# Designing a nanobody against holo-[acyl-carrier-protein] synthase

The target is bacterial holo-[acyl-carrier-protein] synthase: MAVVALGMDLTRIDRLQATMDRRGQRFLDRIFTAGEQAYCERRAARRATHYAGRFAVKEAVMKVLGTGWRRGVRWVDIEVTREPGQAPQVSLHGRCAEIAAERGIARIHITITHDDPLAAAVAVGESA

The starting nanobody, numbered sequentially along its chain: EVQLVESGGGLVQAGGSLRLSCVASGITIKNDVLAWYRQPPGNERDWVATISERRARYADSVKGRFTVSRDNAKNTLYLQMNSLEPEDTATYYCWDVQKQIWGQGTLVTVSS

The predicted pose of the binder on its target:
């Protein structure tokens, strides 16, 4: 097993909040899965922070995959999940999972942190 | 316990056909992105084919000759290999991309 790709992203929490407020639910549905939204909405006091972290993960993972945002690649196909008591994890679906398969990326590890005004994520792609 | 088990490999003459199976236990492969890889003797693993819910993609070297499919009721992934060439000789592995699980491999040998 070897590291074959890295990705990192910084997301301005205030800018994401402004976009969510301006664009409303249609924006949220385009970027975040129902599960991600449920997680973030249950945490109202830091709602925007949690959304920004997940947004940063999706950008960081896209850099690991190396294809950029193009036709067939959807934000919702990179899903952040978190089991109680566990670190956050990423699941790939649709075209993103196909790309990972074609490129031999067997695992993607993530971590998320935040310190106002930024949320940050790192993603590490590991070979089979 | 969770595993993927490949079968159907063997010795076949060039121009022949084989069908590989990959049976999952302990997990459900329904709706997962699944892939076939192969490792020729003395070489690295190469991507062969990927199947998602309604879409299959193939490496250029096998396109038109190989077909990937799945049977969700049997929890099984298949690879139909036609018009086999000696260059197709390899150990074939199945892989569940979402669950990050590899099978043990099945050897395919294509003789001249």
């Amino acid at each position: 097993m070897a590291v074959v790709a890295l990705g990192m992203d910084l997301t301005r929490i205030d800018r994401l909040q402004a976009t969510m407020d301006r664009r409303g639910q249609r924006f949220l549905d385009r970027i975040f899965t129902a599960g991600e939204q449920a997680y973030c909405e249950r945490r109202a006091a830091r709602r925007a922070t949690h959304y920004a972290g997940r947004f940063a993960v999706k950008e960081a993972v896209m850099k690991v995959l190396g294809t950029g945002w193009r036709r067939g690649v959807r934000w919702v196909d990179i899903e952040v999940t978190r089991e109680p008591g566990q670190a956050p994890q990423v699941s790939l679906h649709g075209r993103c999972a196909e790309i990972a398969a074609e490129r031999g990326i067997a695992r993607i590890h993530i971590t998320i942190t935040h310190d106002d005004p930024l949320a940050a994520a790192v993603a590490v792609g590991e070979s089979a | 316990e969770v595993q993927l088990v490949e079968s159907g490999g063997g010795l076949v003459q060039a121009g022949g056909s084989l069908r590989l199976s990959c049976v999952a236990s302990g997990i459900t492969i329904k709706n997962d992105v699944l892939a076939w890889y192969r490792q020729p003797p003395g070489n690295e693993r190469d991507w062969v084919a990927t199947i998602s819910e309604r879409r299959a993609r193939y490496a250029d070297s096998v396109k038109g000759r190989f077909t990937v499919s799945r049977d969700n009721a049997k929890n099984t992934l298949y690879l139909q290999m036609n018009s086999l060439e000696p260059e197709d000789t390899a150990t074939y592995y199945c892989w569940d991309v979402q669950k990050q699980i590899w099978g043990q491999g099945t050897l395919v040998t294509v003789s001249s």

All structures and binding outcomes here are computed predictions rather than measurements.

1. Briefly, what do T to N at position 50 and Q to Y at position 100 do to predicted binding? They improve it. In CDR2, N50 gives up threonine's contact with target E98, instead meeting A101 and hydrogen bonding to E102. In CDR3, Y100 keeps glutamine's contacts with target A106 and R107 and adds a hydrogen bond to the V90 backbone. Either substitution could be responsible, and both enter the running best.

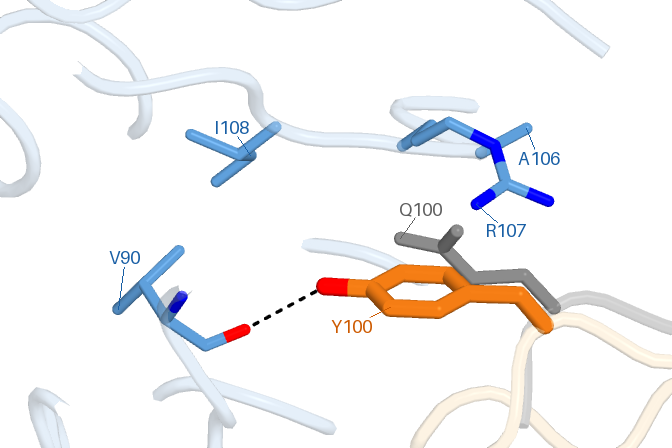
Q to Y at position 100 near target V90, A106 and R107, with the old side chain gray, the new one orange and target residues blue. Each close-up shows one of several predicted models, with close polar atoms joined by dashes; the text goes by what most predictions agree on, which may be fewer bonds.

2. True or false: V to P at position 33 weakens predicted binding. False, it hardly shifts. In CDR1, valine rests against A97 and E98 on a target helix, while proline keeps only A97. Binder R54 gains a salt bridge to E98, which may compensate. V33 stays.

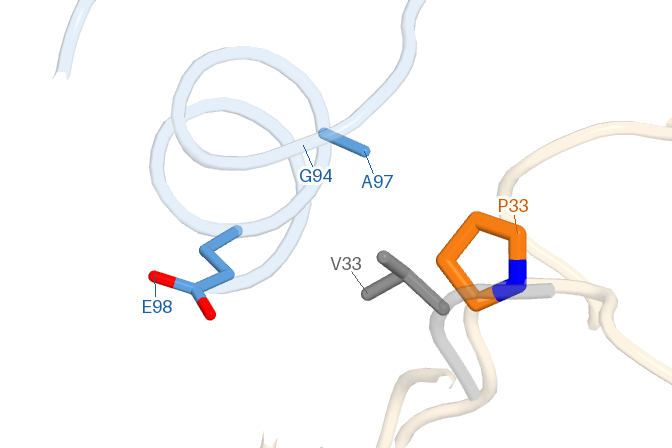
V to P at position 33, beside target A97 and E98.

3. What does V to E at position 33 do to predicted affinity? It reduces it sharply, and the variant cannot be placed reliably on the target. A likely reason is that an acid replaces a nonpolar contact right beside the target's own acidic E98.

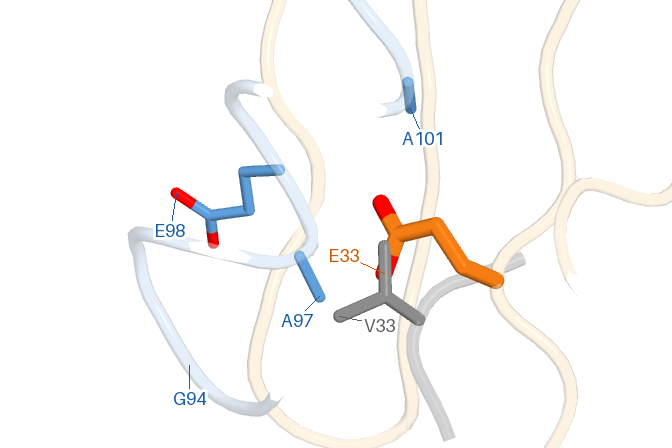
V to E at position 33, with target A97, E98 and A101.

4. Weaker or stronger: the binder with Q to K at position 98 and Y to S at position 100? Weaker, by prediction, with no dependable binding pose. In the running best, CDR3's Q98 hydrogen bonds to target H93 and the L92 backbone, while Y100 lies against A106 and R107. Losing the ring or adding a charge could each hurt, and this variant cannot separate the two.

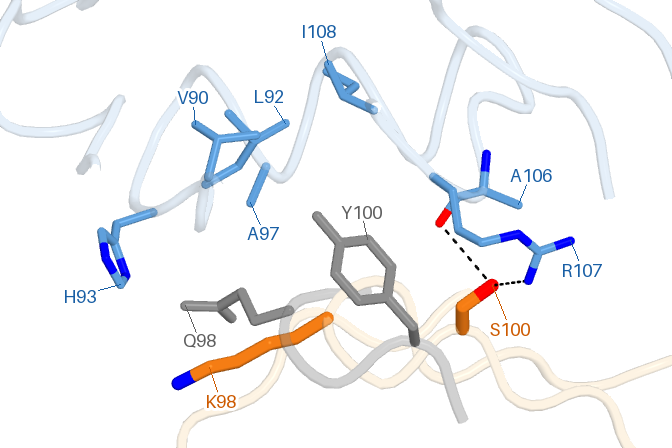
Q to K at position 98 and Y to S at position 100, near target L92, H93, A106 and R107.

5. Is R to I at position 55 a gain or a loss for predicted binding? Seemingly a wash. This CDR2 arginine forms a salt bridge with target E98 but also sits near the positive R95. Isoleucine only grazes E98, and binder R57 picks up a salt bridge to it, perhaps covering the loss. R55 stays.

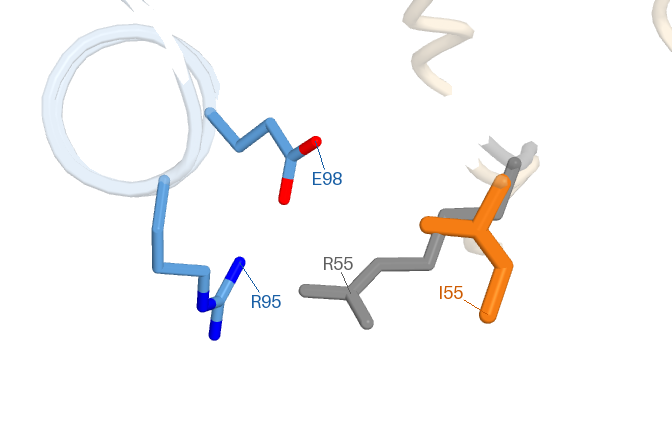
R to I at position 55, near target R95 and E98.

6. Does the variant with Q to M at position 98 gain or lose affinity? Neither, as modelled. Methionine leans against target H93 without glutamine's hydrogen bonds or its contact with A97, suggesting that those bonds are worth little on balance. The running best is unchanged.

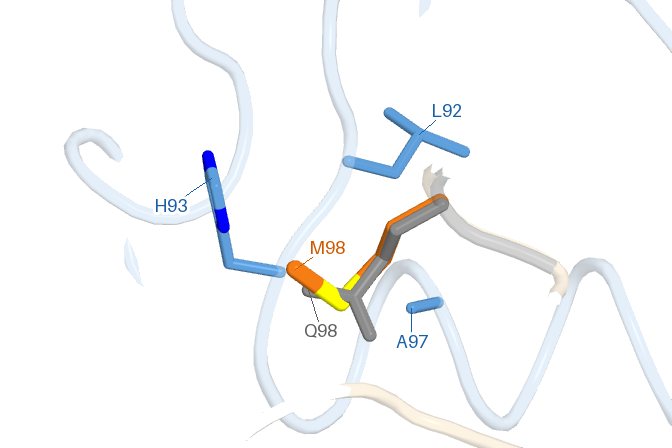
Q to M at position 98, with target L92, H93 and A97.

7. In short, how does R to E at position 55 affect predicted binding? It has little effect. The salt bridge to target E98 becomes a like-charge encounter, while the unfavorable pairing with R95 disappears. With target charges of both signs nearby, the effects may offset each other. R55 is kept.

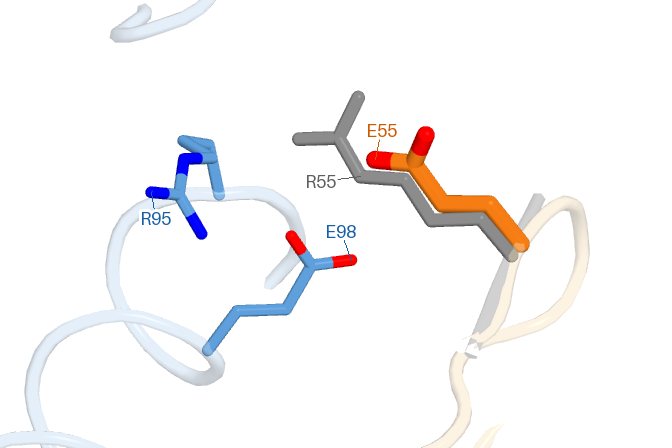
R to E at position 55, alongside target R95 and E98.

8. True or false: Y to D at position 100 makes for a weaker binder. True, it is predicted to be much weaker, and its pose is uncertain. Aspartate might seem a good partner for target R107, but it is probably too short to replace tyrosine's contact surface or reach the V90 backbone.

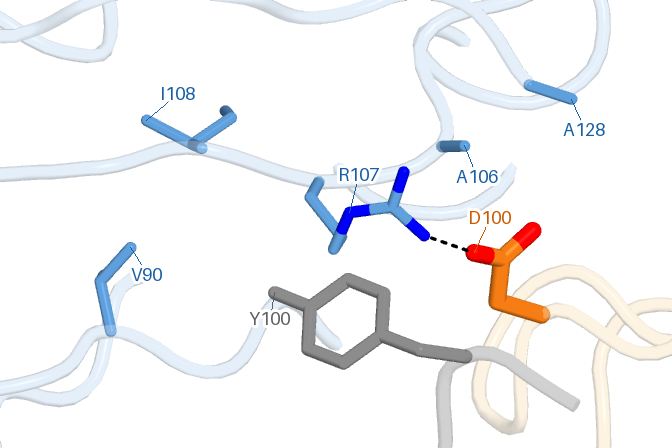
Y to D at position 100, with target V90, A106 and R107.

9. What happens to computed affinity with Q to V at position 98? It stays about level. Valine merely brushes target S91, L92 and H93, and binder N50 loses its contact with A101. Glutamine's hydrogen bonds again look dispensable, though the running best keeps Q98.

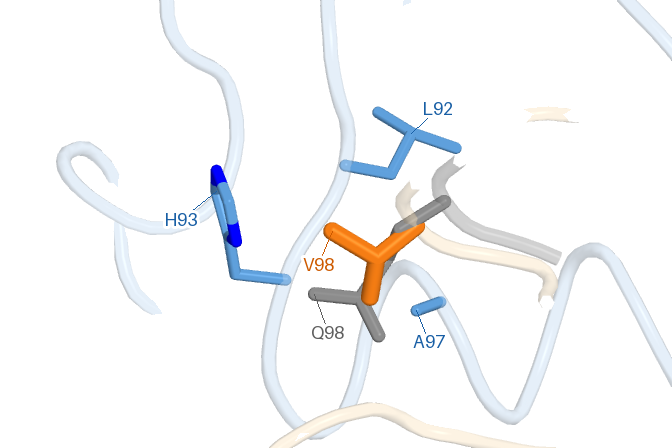
Q to V at position 98, near target L92, H93 and A97.

10. Weaker or stronger: the binder with A to H at position 35? Far weaker in the prediction, with no trustworthy pose. This CDR1 alanine makes only glancing contact with target A101. There may simply be no room for a ring between the nanobody and the helix.

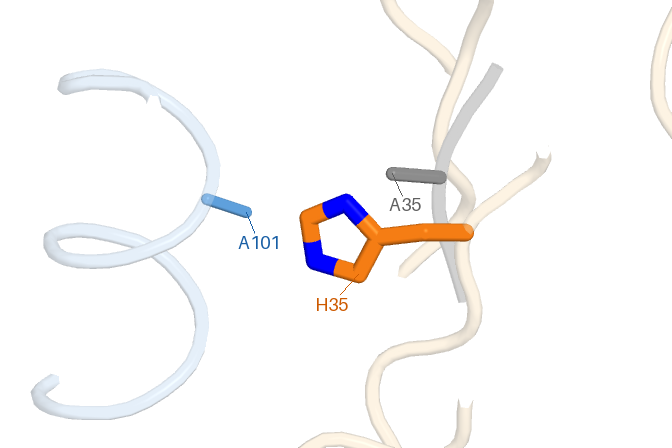
A to H at position 35, beside target A101.

11. Would S to L at position 52 be a gain or a loss for binding? A predicted gain. In CDR2, serine hydrogen bonds to target E98. Leucine gives up that bond but still lies against E98 and also reaches G94, so broader nonpolar contact plausibly outweighs the loss. Binder R55 also sheds its close approach to target R95, while N50 loses touch with A101. L52 joins the running best.

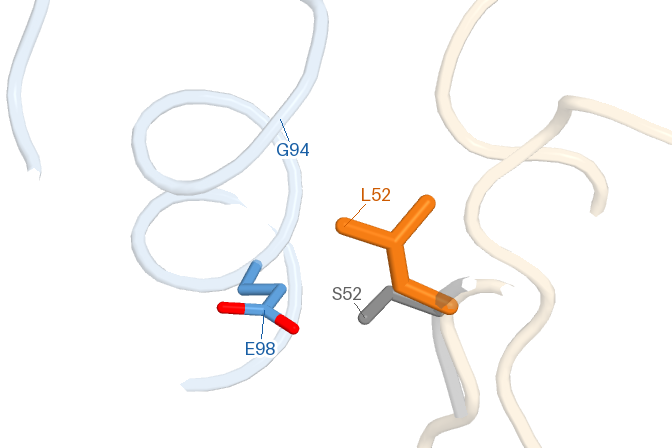
S to L at position 52, with target G94 and E98.

12. Does the variant with V to L at position 97 gain or lose affinity? It is predicted to lose a great deal. Both side chains touch target A97 and A101 from CDR3, but the surroundings shift. Despite some new contacts elsewhere, binder Y37 loses its hydrogen bond to the target's G104 backbone, and binder W95 loses contact with I105. The longer leucine may disturb a close fit.

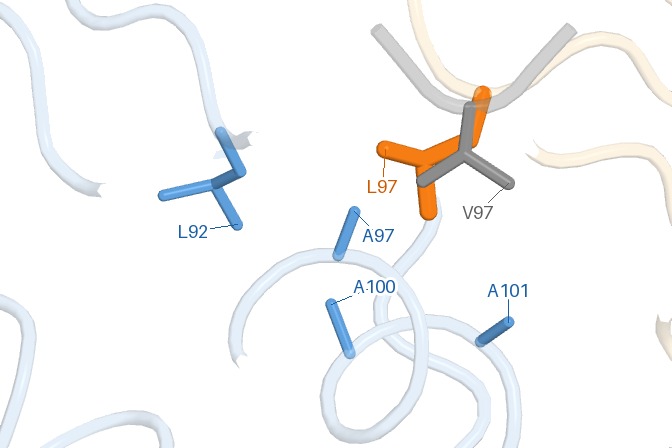
V to L at position 97, facing target A97, A100 and A101.

13. Briefly, what does V to D at position 33 do to predicted binding? It impairs it severely, leaving the pose unresolved. As with glutamate, an acid displaces valine from its place against target A97 and E98. Since proline is tolerated, the negative charge is the likelier problem.

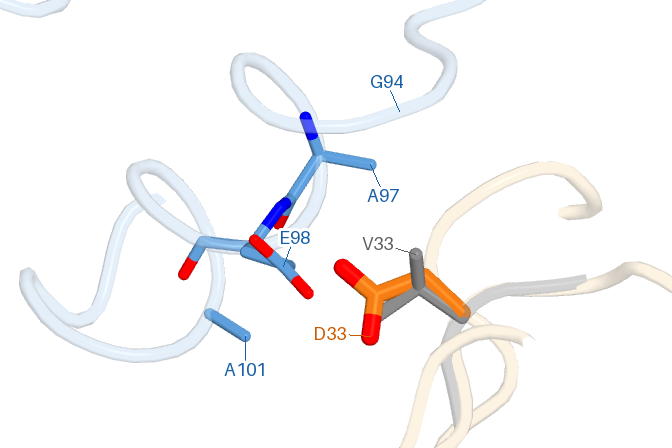
V to D at position 33, laid onto the earlier design's pose, near target A97 and E98.

14. True or false: Q to H at position 98 weakens predicted binding. True, it becomes weaker. In the current running best, glutamine only skims the target around S91 to G94 and A97. Histidine sits against H93 and hydrogen bonds to it and to the L92 backbone. These added contacts do not explain the decline.

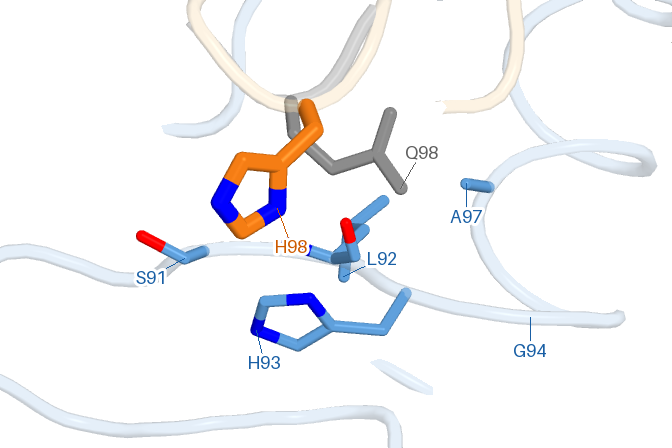
Q to H at position 98, with target S91, L92 and H93.

15. What does R to G at position 55 do to modelled affinity? It lowers it greatly. The salt bridge to target E98 goes, glycine makes no lasting contact, and binder R57 no longer rests against E102. Isoleucine and glutamate also lack that bridge yet are tolerated, albeit before L52 is added, so glycine may instead hurt by loosening CDR2.

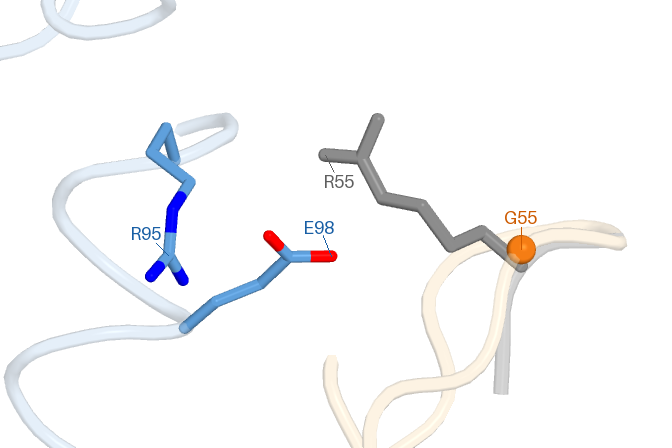
R to G at position 55, near target R95 and E98.

16. Weaker or stronger: the binder with Q to A at position 98? Much stronger, by prediction. Glutamine's faint contacts give way to a hydrogen bond between the binder's backbone and target S91. In the framework, R45 gains contact with target A128, and W47 with A101. The small side chain may let the nanobody settle closer. A98 enters the running best.

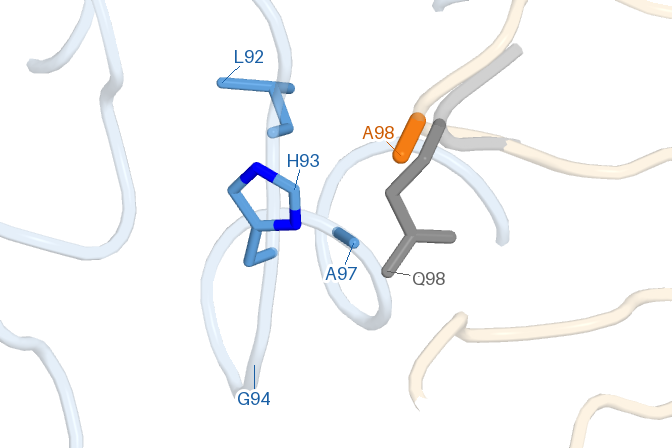
Q to A at position 98, beside target L92, H93, G94 and A97.

The best design overall carries N50, L52, A98 and Y100. It has a confidently modelled interface and is predicted to bind far better than the starting nanobody.

Its sequence is: EVQLVESGGGLVQAGGSLRLSCVASGITIKNDVLAWYRQPPGNERDWVANILERRARYADSVKGRFTVSRDNAKNTLYLQMNSLEPEDTATYYCWDVAKYIWGQGTLVTVSS

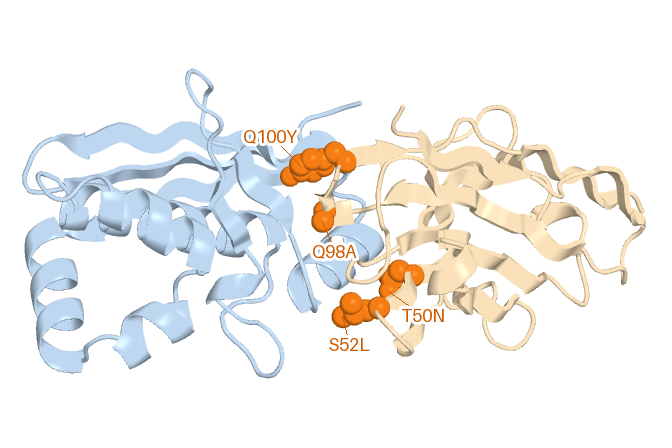
The final complex, with the target pale blue, the binder pale orange and side chains that differ from the start as orange spheres.

The predictions favor a close, largely nonpolar fit against the target helix bearing A97, E98 and A101. On the binder, that means valine or proline at 33, alanine at 35, leucine at 52 and valine at 97. N50, R55 and R57 supply polar partners for target E98 and E102, though position 55 appears flexible about charge.

Along the neighboring target strands, the predictions favor alanine at binder position 98, with its backbone bonding to S91, and tyrosine at 100, spanning V90, A106 and R107. Binder Y37, R45, W47, W95 and W102 complete the modelled interface, although none is varied here.

The substitutions to avoid, by these predictions, are acids at 33, histidine at 35 or 98, glycine at 55, leucine at 97 and aspartate at 100. Overall, fit appears to matter more to this surface than extra side-chain hydrogen bonds.